The starting design is a 113-residue nanobody directed at an S1 motif domain-containing protein from Actinomycetes.

Target sequence: MSQHKVWQDFLARNSTGSVIDGTVTSVAPFGAFLEVAPGIHALLHASGYTDAPAVGASMPVRILDIDEEKVRLSVAPA

Starting nanobody: DVQLVESGGGLVQPGGSLRLSCAASESDFSLFYMAWYRQGPGEQRELVAVILHRDARNYADSVKGRFTISRDNAKNMVYLLMSNLRPEDTAVYYCNRVGRGPWGQGTQVTVSS

In silico complex, binder last:
């Protein structure tokens, strides 16, 4: 399945305010990346937590912003 | 799935520059966050730079102002321009879809004083 199809399916099921589960795949000083669907990542900005989440952790997040063209998702802890 | 091949590493003196390249095999390349990571001797792999499309770039504090990530979506390439290199930048450098795997072989950068 192409990433475009995965992304379109994600948008059909989710919007700003949706609470979804994400798995942390990488952590950097500016934030954590979570996989929220196969190949779809969201950014949890470092301002949204005090302690960085562990890589591999699953956690609920709330969608703050969606940029449909750039496949950009911003989230916060739910 | 996506294969990623890193190249451009080598031995340089402190203060030198290198440009690393990452070739991707997948045509959906432009839809991904892409990142460079590095792993020094006895250390864990750390993210040093990330790019989303062409608009947003973020860097680890340790490389900010010295490293520049860029991408050429038409060629399915990601680059890391490293300048003013220091011995502590010595590591194997990897390109990846922000930790999603699989990881490539990496490219060794050695900065010797």
């Amino acid at each position: 399945m192409s990433q475009h199809k995965v992304w379109q399916d994600f948008l059909a099921r989710n919007s700003t305010g949706s609470v979804i589960d994400g798995t942390v795949t990488s952590v950097a000083p500016f934030g954590a990346f979570l996989e929220v669907a196969p190949g779809i990542h969201a950014l949890l900005h470092a301002s949204g937590y005090t302690d960085a989440p562990a890589v591999g952790a699953s956690m609920p997040v709330r969608i703050l912003d969606i940029d449909e063209e750039k496949v950009r998702l911003s989230v916060a802890p739910a | 799935d996506v294969q990623l091949v890193e190249s451009g590493g080598g031995l340089v003196q402190p203060g030198g520059s290198l440009r690393l390249s990452c070739a991707a095999s997948e045509s959906d390349f432009s839809l991904f966050y892409m990142a460079w990571y590095r792993q020094g001797p006895g250390e864990q792999r750390e993210l040093v730079a990330v790019i989303l499309h062409r608009d947003a770039r973020n860097y680890a504090d340790s490389v900010k102002g010295r490293f520049t990530i860029s991408r050429d979506n038409a060629k399915n390439m990601v680059y890391l321009l490293m300048s003013n290199l220091r011995p502590e930048d010595t590591a194997v450098y990897y390109c990846n879809r922000v930790g999603r795997g699989p990881w490539g072989q990496g490219t060794q950068v050695t900065v010797s004083s």

Residues are numbered sequentially along each chain, not by an antibody scheme. All structures and effects here come from comparing computer predictions, not from measurement.

The binder's CDR1 rests against the target's helical Q3 and H4, while CDR2 reaches target F30, K70 and R72. Binder Y33 and V98 pack on the strand residues F33 and H41, and binder R100 forms a salt bridge with target E35. Framework Y37 and L47 extend the interface to target S26, A28 and F30. Each mutant is made from, and compared with, the best design so far, called the incumbent.

## Mutant 1

Is D28→Y together with D55→Y predicted to be favourable or unfavourable for binding?

Result: Unfavourable. Binder D28 in CDR1 hydrogen-bonds to the backbone of target Q3, and D55 in CDR2 forms a salt bridge with target K70. With both carboxylates replaced by bulky neutral rings, the binder has no reliable placement. Losing those polar contacts may be the cause, but the two edits cannot be separated.

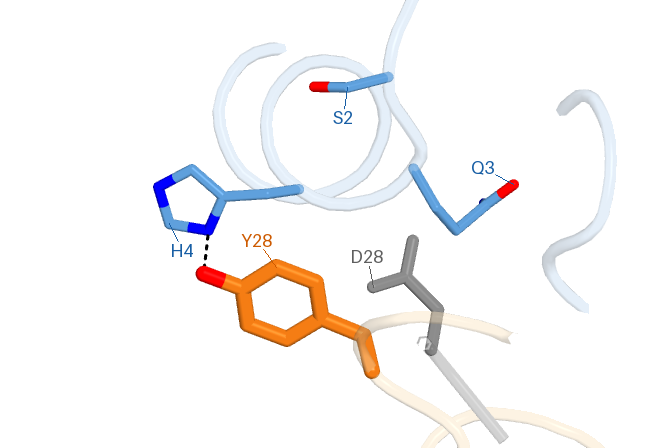
Binder D28→Y beside target S2, Q3 and H4, with the old side chain gray, the new one orange and the target blue. Only one of the repeated predictions is pictured each time, with dashes for its possible hydrogen bonds; a bond that most other predictions lack is treated as absent in the text.

## Mutant 2

Is Y33→L expected to increase the binder's affinity for the target?

Result: No; a decrease is expected. Binder Y33 in CDR1 packs against target F33 and H41, whereas the leucine mutant finds no convincing fit. Leucine is hydrophobic but shorter, and probably cannot replace a flat ring against these aromatic neighbours.

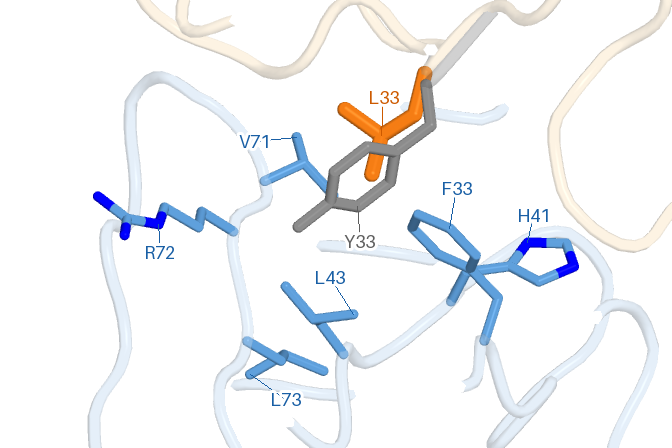
Binder Y33→L, overlaid on the earlier pose, near target F33, H41 and L73.

## Mutant 3

What do L31→F and N58→L together do to the predicted strength of the complex?

Result: They strengthen it, and this mutant becomes the incumbent. In CDR1, F31 keeps leucine's contacts with target Q3, H4 and V71 and adds W7. In CDR2, L58 meets target F30 as asparagine does, but offers that ring a nonpolar surface. Elsewhere, binder F32 reaches target G39, binder L47 reaches target F33, and binder Y33 hydrogen-bonds to the backbone of target L73. This comparison alone cannot credit either edit.

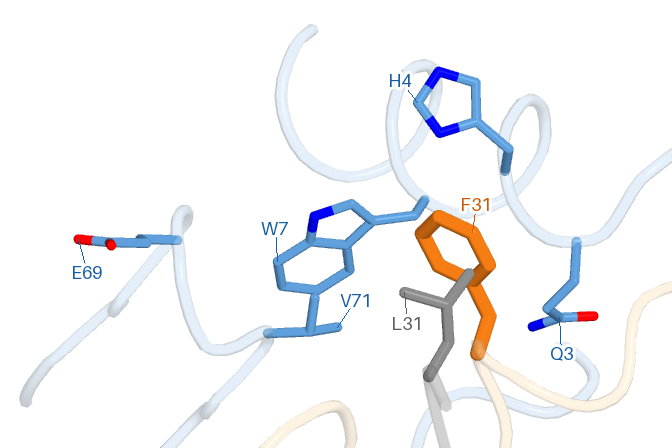
Binder L31→F among target Q3, H4, W7 and V71.

## Mutant 4

True or false: R97→T would boost the binder's predicted affinity?

Result: False; it stays level, and R97 is retained. Arginine and threonine at this CDR3 position both only graze target H41, so neither size nor charge seems important. Binder R100 gains packing against target E35, without evident benefit.

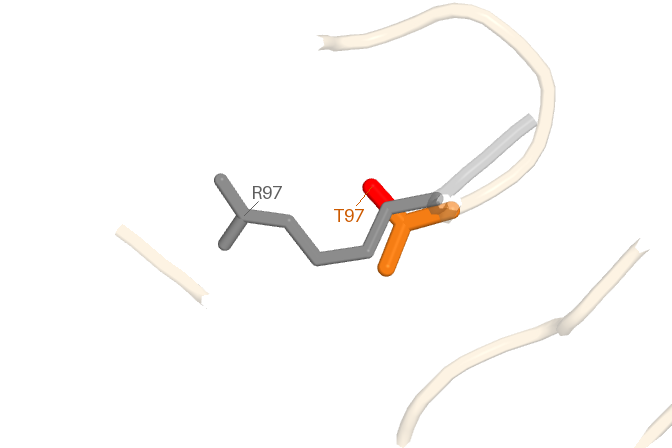
Binder R97→T, with no target residue close enough to be drawn.

## Mutant 5

Is the mutant carrying F32→W and V98→K predicted to bind worse than the incumbent?

Result: Yes, far worse. Binder F32 lies against target Q3 and G39. V98 in CDR3 packs on target F33 and H41, and its backbone hydrogen-bonds to target T25. The mutant has no dependable binding position. Tryptophan may crowd its site, or lysine may bring charge into a packed patch; either or both could be responsible.

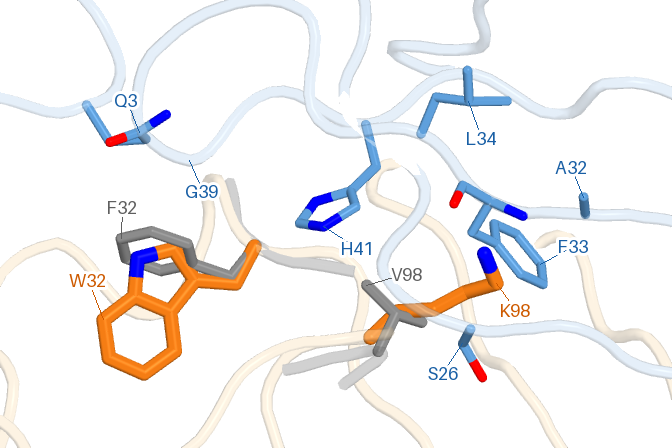
Binder F32→W and V98→K, overlaid on the earlier pose, near target Q3, F33, G39 and H41.

## Mutant 6

Should L58→F be classed as enhancing, reducing or neutral for predicted affinity?

Result: Affinity-reducing. Like leucine, the binder's new phenylalanine packs on target F30, and it also reaches target L43. The contacts do not explain the decline, though a rigid ring may fit less comfortably than leucine.

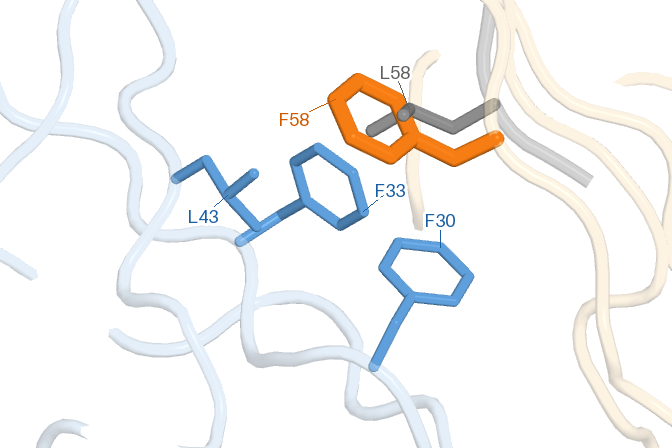
Binder L58→F beside target F30, F33 and L43.

## Mutant 7

Is V50→T predicted to be favourable or unfavourable for binding?

Result: Strongly unfavourable. Binder V50 in CDR2 nestles against target F30 and F33, but with threonine the complex has no trustworthy arrangement. The two side chains are almost the same shape, so the likely cost is burying a hydroxyl against two nonpolar rings.

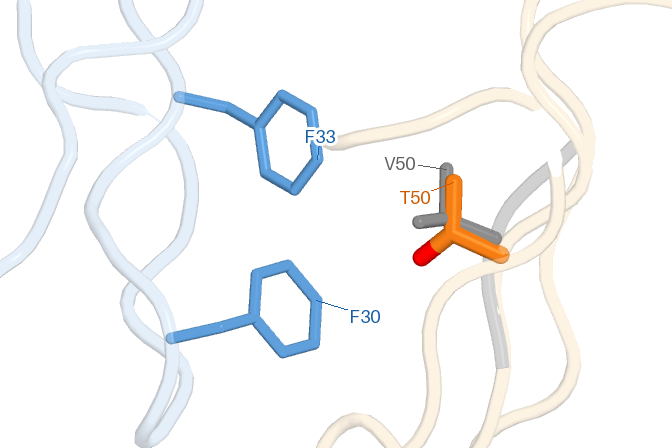
Binder V50→T beside target F30 and F33.

## Mutant 8

Is R54→G expected to increase affinity for the target?

Result: No; little change is expected, and the incumbent stands. Binder R54 in CDR2 only skims target E69 and K70, and glycine just brushes target R72. Despite the nearby glutamate, the arginine appears to contribute little.

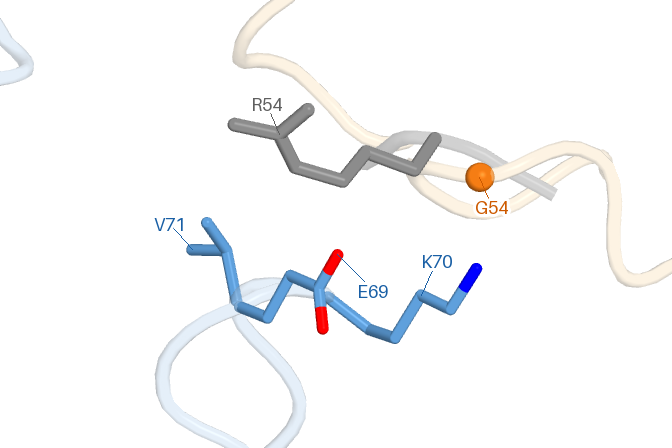
Binder R54→G near target E69, K70 and V71.

## Mutant 9

What does F31→L do to the modelled strength of the complex?

Result: Nothing notable, so F31 stays. Leucine keeps target Q3 and H4 but loses W7 and V71, while binder L52 shifts from target R72 to F33. This reversal leaves N58→L as the only change from the start, suggesting that L58 supplies most of the gain in mutant 3.

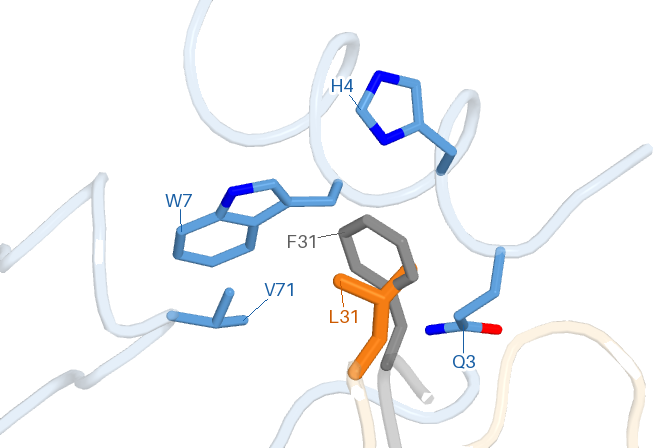
Binder F31→L among target Q3, H4, W7 and V71.

## Mutant 10

True or false: D28→G would raise the predicted affinity?

Result: False; it goes down. Binder D28 packs on target S2 and Q3 and hydrogen-bonds to the Q3 backbone, while glycine makes no lasting contact. Aspartate probably helps secure CDR1 at the start of the target's helix, where backbone amides often welcome an acceptor.

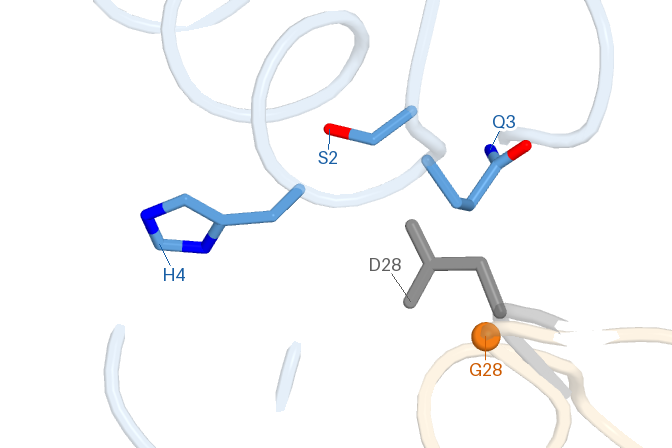
Binder D28→G beside target S2, Q3 and H4.

## Mutant 11

Is the mutant with F31→R and Y33→N expected to bind worse than the incumbent?

Result: Yes, much worse. Binder F31 covers target Q3, H4, W7 and V71. Binder Y33 packs on target F33 and H41 and hydrogen-bonds to the backbones of H41, V71 and L73. With both rings exchanged for polar groups, no clear docking emerges. Given mutant 2, losing tyrosine may suffice, and arginine's share is unknown.

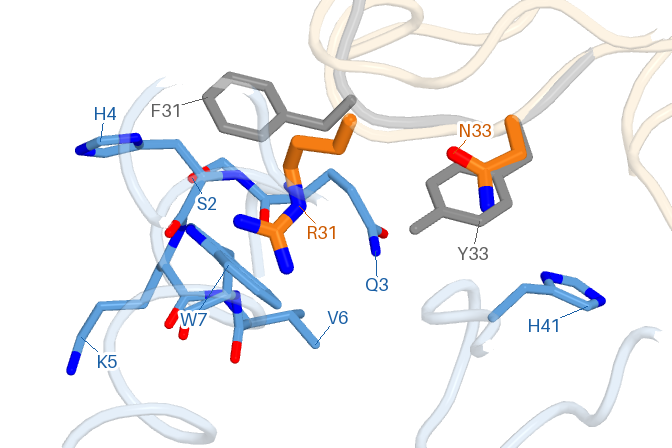
Binder F31→R and Y33→N, overlaid on the earlier pose, near target Q3, H4, W7 and H41.

## Mutant 12

Does A56→Q count as enhancing, reducing or neutral for predicted affinity?

Result: Affinity-enhancing, and the edit joins the incumbent. Binder A56 in CDR2 hardly reaches target R72, whereas glutamine packs against it and forms a hydrogen bond. The gain plausibly comes from giving this strand arginine a polar partner.

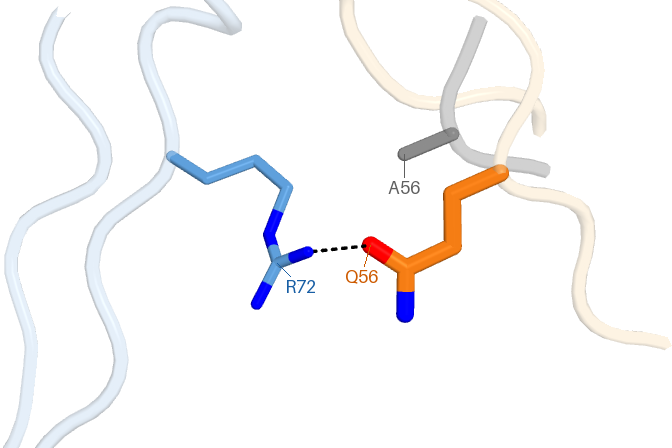
Binder A56→Q beside target R72.

## Mutant 13

Is F32→I favourable or unfavourable for predicted binding?

Result: Very unfavourable. Binder F32 packs against target Q3 and the loop residue G39, and the isoleucine mutant cannot be placed with any certainty. A flat ring may lie against glycine's exposed backbone better than a branched chain can. Hydrophobicity alone seems insufficient.

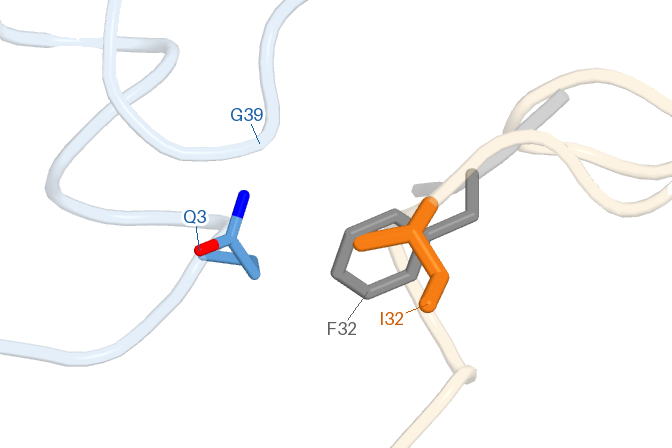
Binder F32→I beside target Q3 and G39.

## Mutant 14

Are Y33→L and R54→K together expected to increase affinity?

Result: No; a large decrease is expected. Binder Y33 provides packing on target F33 and H41 and hydrogen bonds to the H41 and L73 backbones, while R54 merely grazes target E69. The mutant lacks a credible binding mode. Y33→L is the likelier cause, since it is harmful alone and position 54 tolerates even glycine.

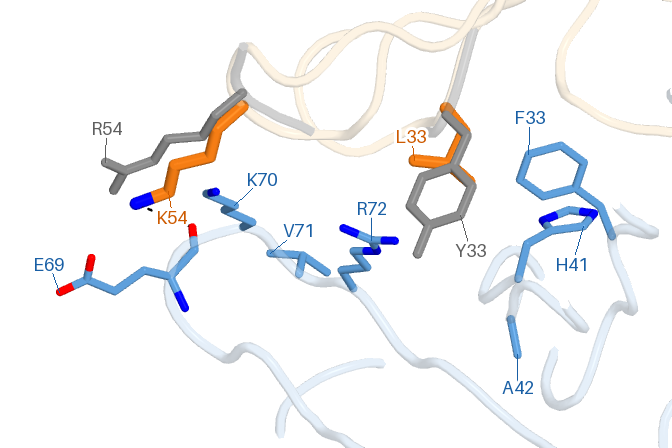
Binder Y33→L and R54→K near target F33, H41, E69 and K70.

## Mutant 15

What does Y33→S do to the computed strength of the complex?

Result: It weakens it greatly, leaving the binder's position uncertain. Serine keeps a hydroxyl but loses the ring that packs on target F33 and H41. It is presumably too short to reach the target H41 and L73 backbones as tyrosine does.

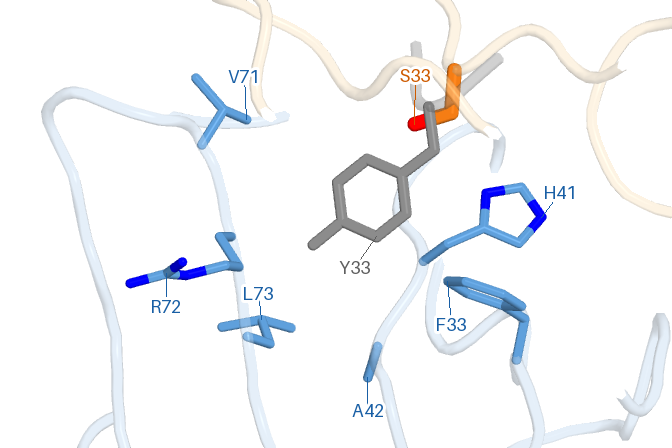
Binder Y33→S near target F33, H41 and L73.

## Mutant 16

True or false: Q56→D would boost the predicted affinity?

Result: True; it goes up, and this mutant takes over as incumbent. Aspartate still packs on target R72, and a salt bridge replaces glutamine's hydrogen bond. A negative charge appears to suit this arginine better than a neutral amide.

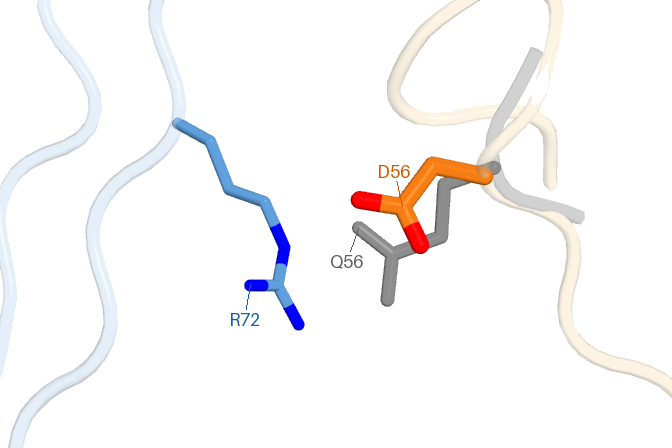
Binder Q56→D beside target R72.

## Mutant 17

Is the Y33→W mutant predicted to bind worse than the incumbent?

Result: Yes, by a wide margin. Tryptophan keeps the packing on target F33, H41 and R72 and adds A42. However, it trades tyrosine's hydrogen bonds to the target H41 and L73 backbones for one to the V71 backbone, and binder L52 moves from target F33 to R72. The site seems to need tyrosine's particular shape and hydroxyl position.

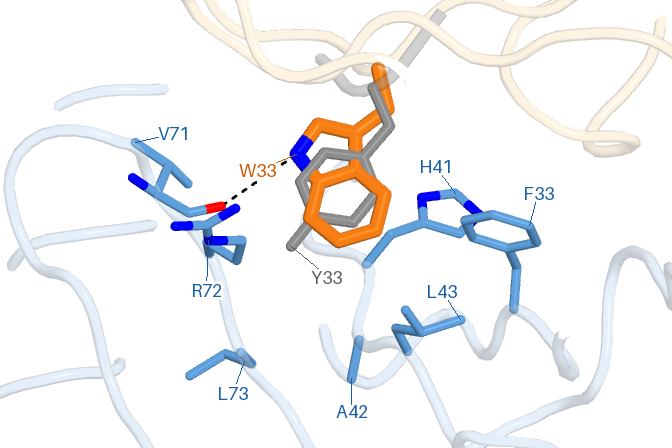
Binder Y33→W among target F33, H41, A42, V71, R72 and L73.

## Mutant 18

Would H53→S be classed as enhancing, reducing or neutral for predicted affinity?

Result: Neutral, and H53 is kept. Histidine and serine at this CDR2 position both pack against target K70, so the ring appears dispensable.

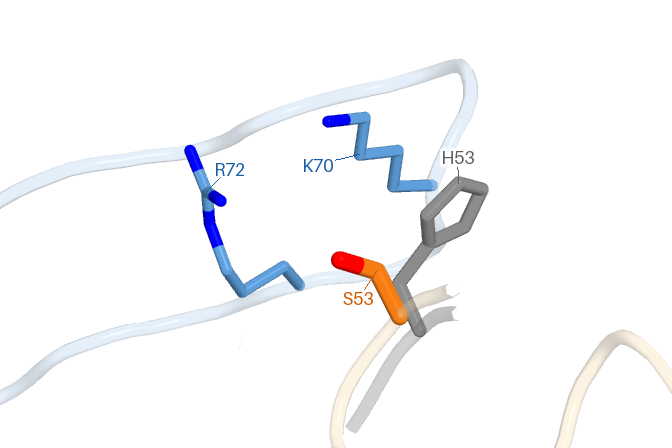
Binder H53→S near target K70 and R72.

## What the target wants

The best design overall is mutant 16, which carries L31→F, A56→D and N58→L and is predicted to bind far better than the start, with a confidently modelled interface.

Final nanobody: DVQLVESGGGLVQPGGSLRLSCAASESDFSFFYMAWYRQGPGEQRELVAVILHRDDRLYADSVKGRFTISRDNAKNMVYLLMSNLRPEDTAVYYCNRVGRGPWGQGTQVTVSS

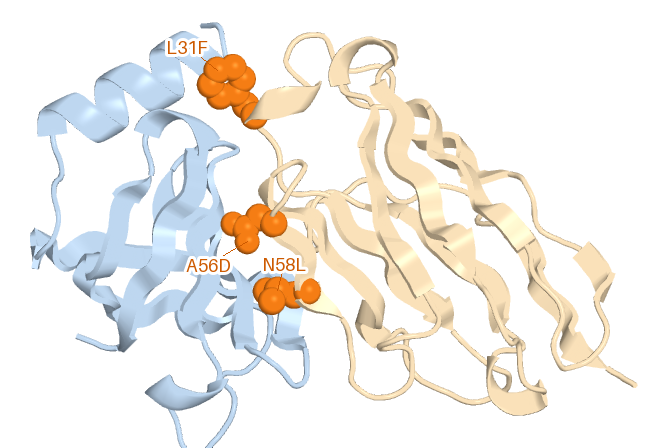
The whole final complex, with the target pale blue, the binder pale orange and side chains that differ from the start as orange spheres.

The predictions favour tyrosine at binder position 33, packed on target F33 and H41 and hydrogen-bonded to the target backbone. Around it they favour phenylalanine at 32 against target Q3 and G39, valine at 50 against target F30 and F33, and leucine at 58 on target F30. At the polar contacts, they favour aspartate at 28 for the target Q3 backbone and at 56 for target R72.

Binder Y37, L47, V98 and R100 also remain in the interface, though none is tested alone. Position 31 accepts leucine or phenylalanine, and 53, 54 and 97 each tolerate a smaller residue.

The predictions argue against replacing binder Y33, putting isoleucine at 32, adding polarity at 50, enlarging 58 to phenylalanine or stripping the side chain from 28. Extra contact from a larger ring is no guarantee of better predicted binding; this target seems to reward a close match in shape and polarity.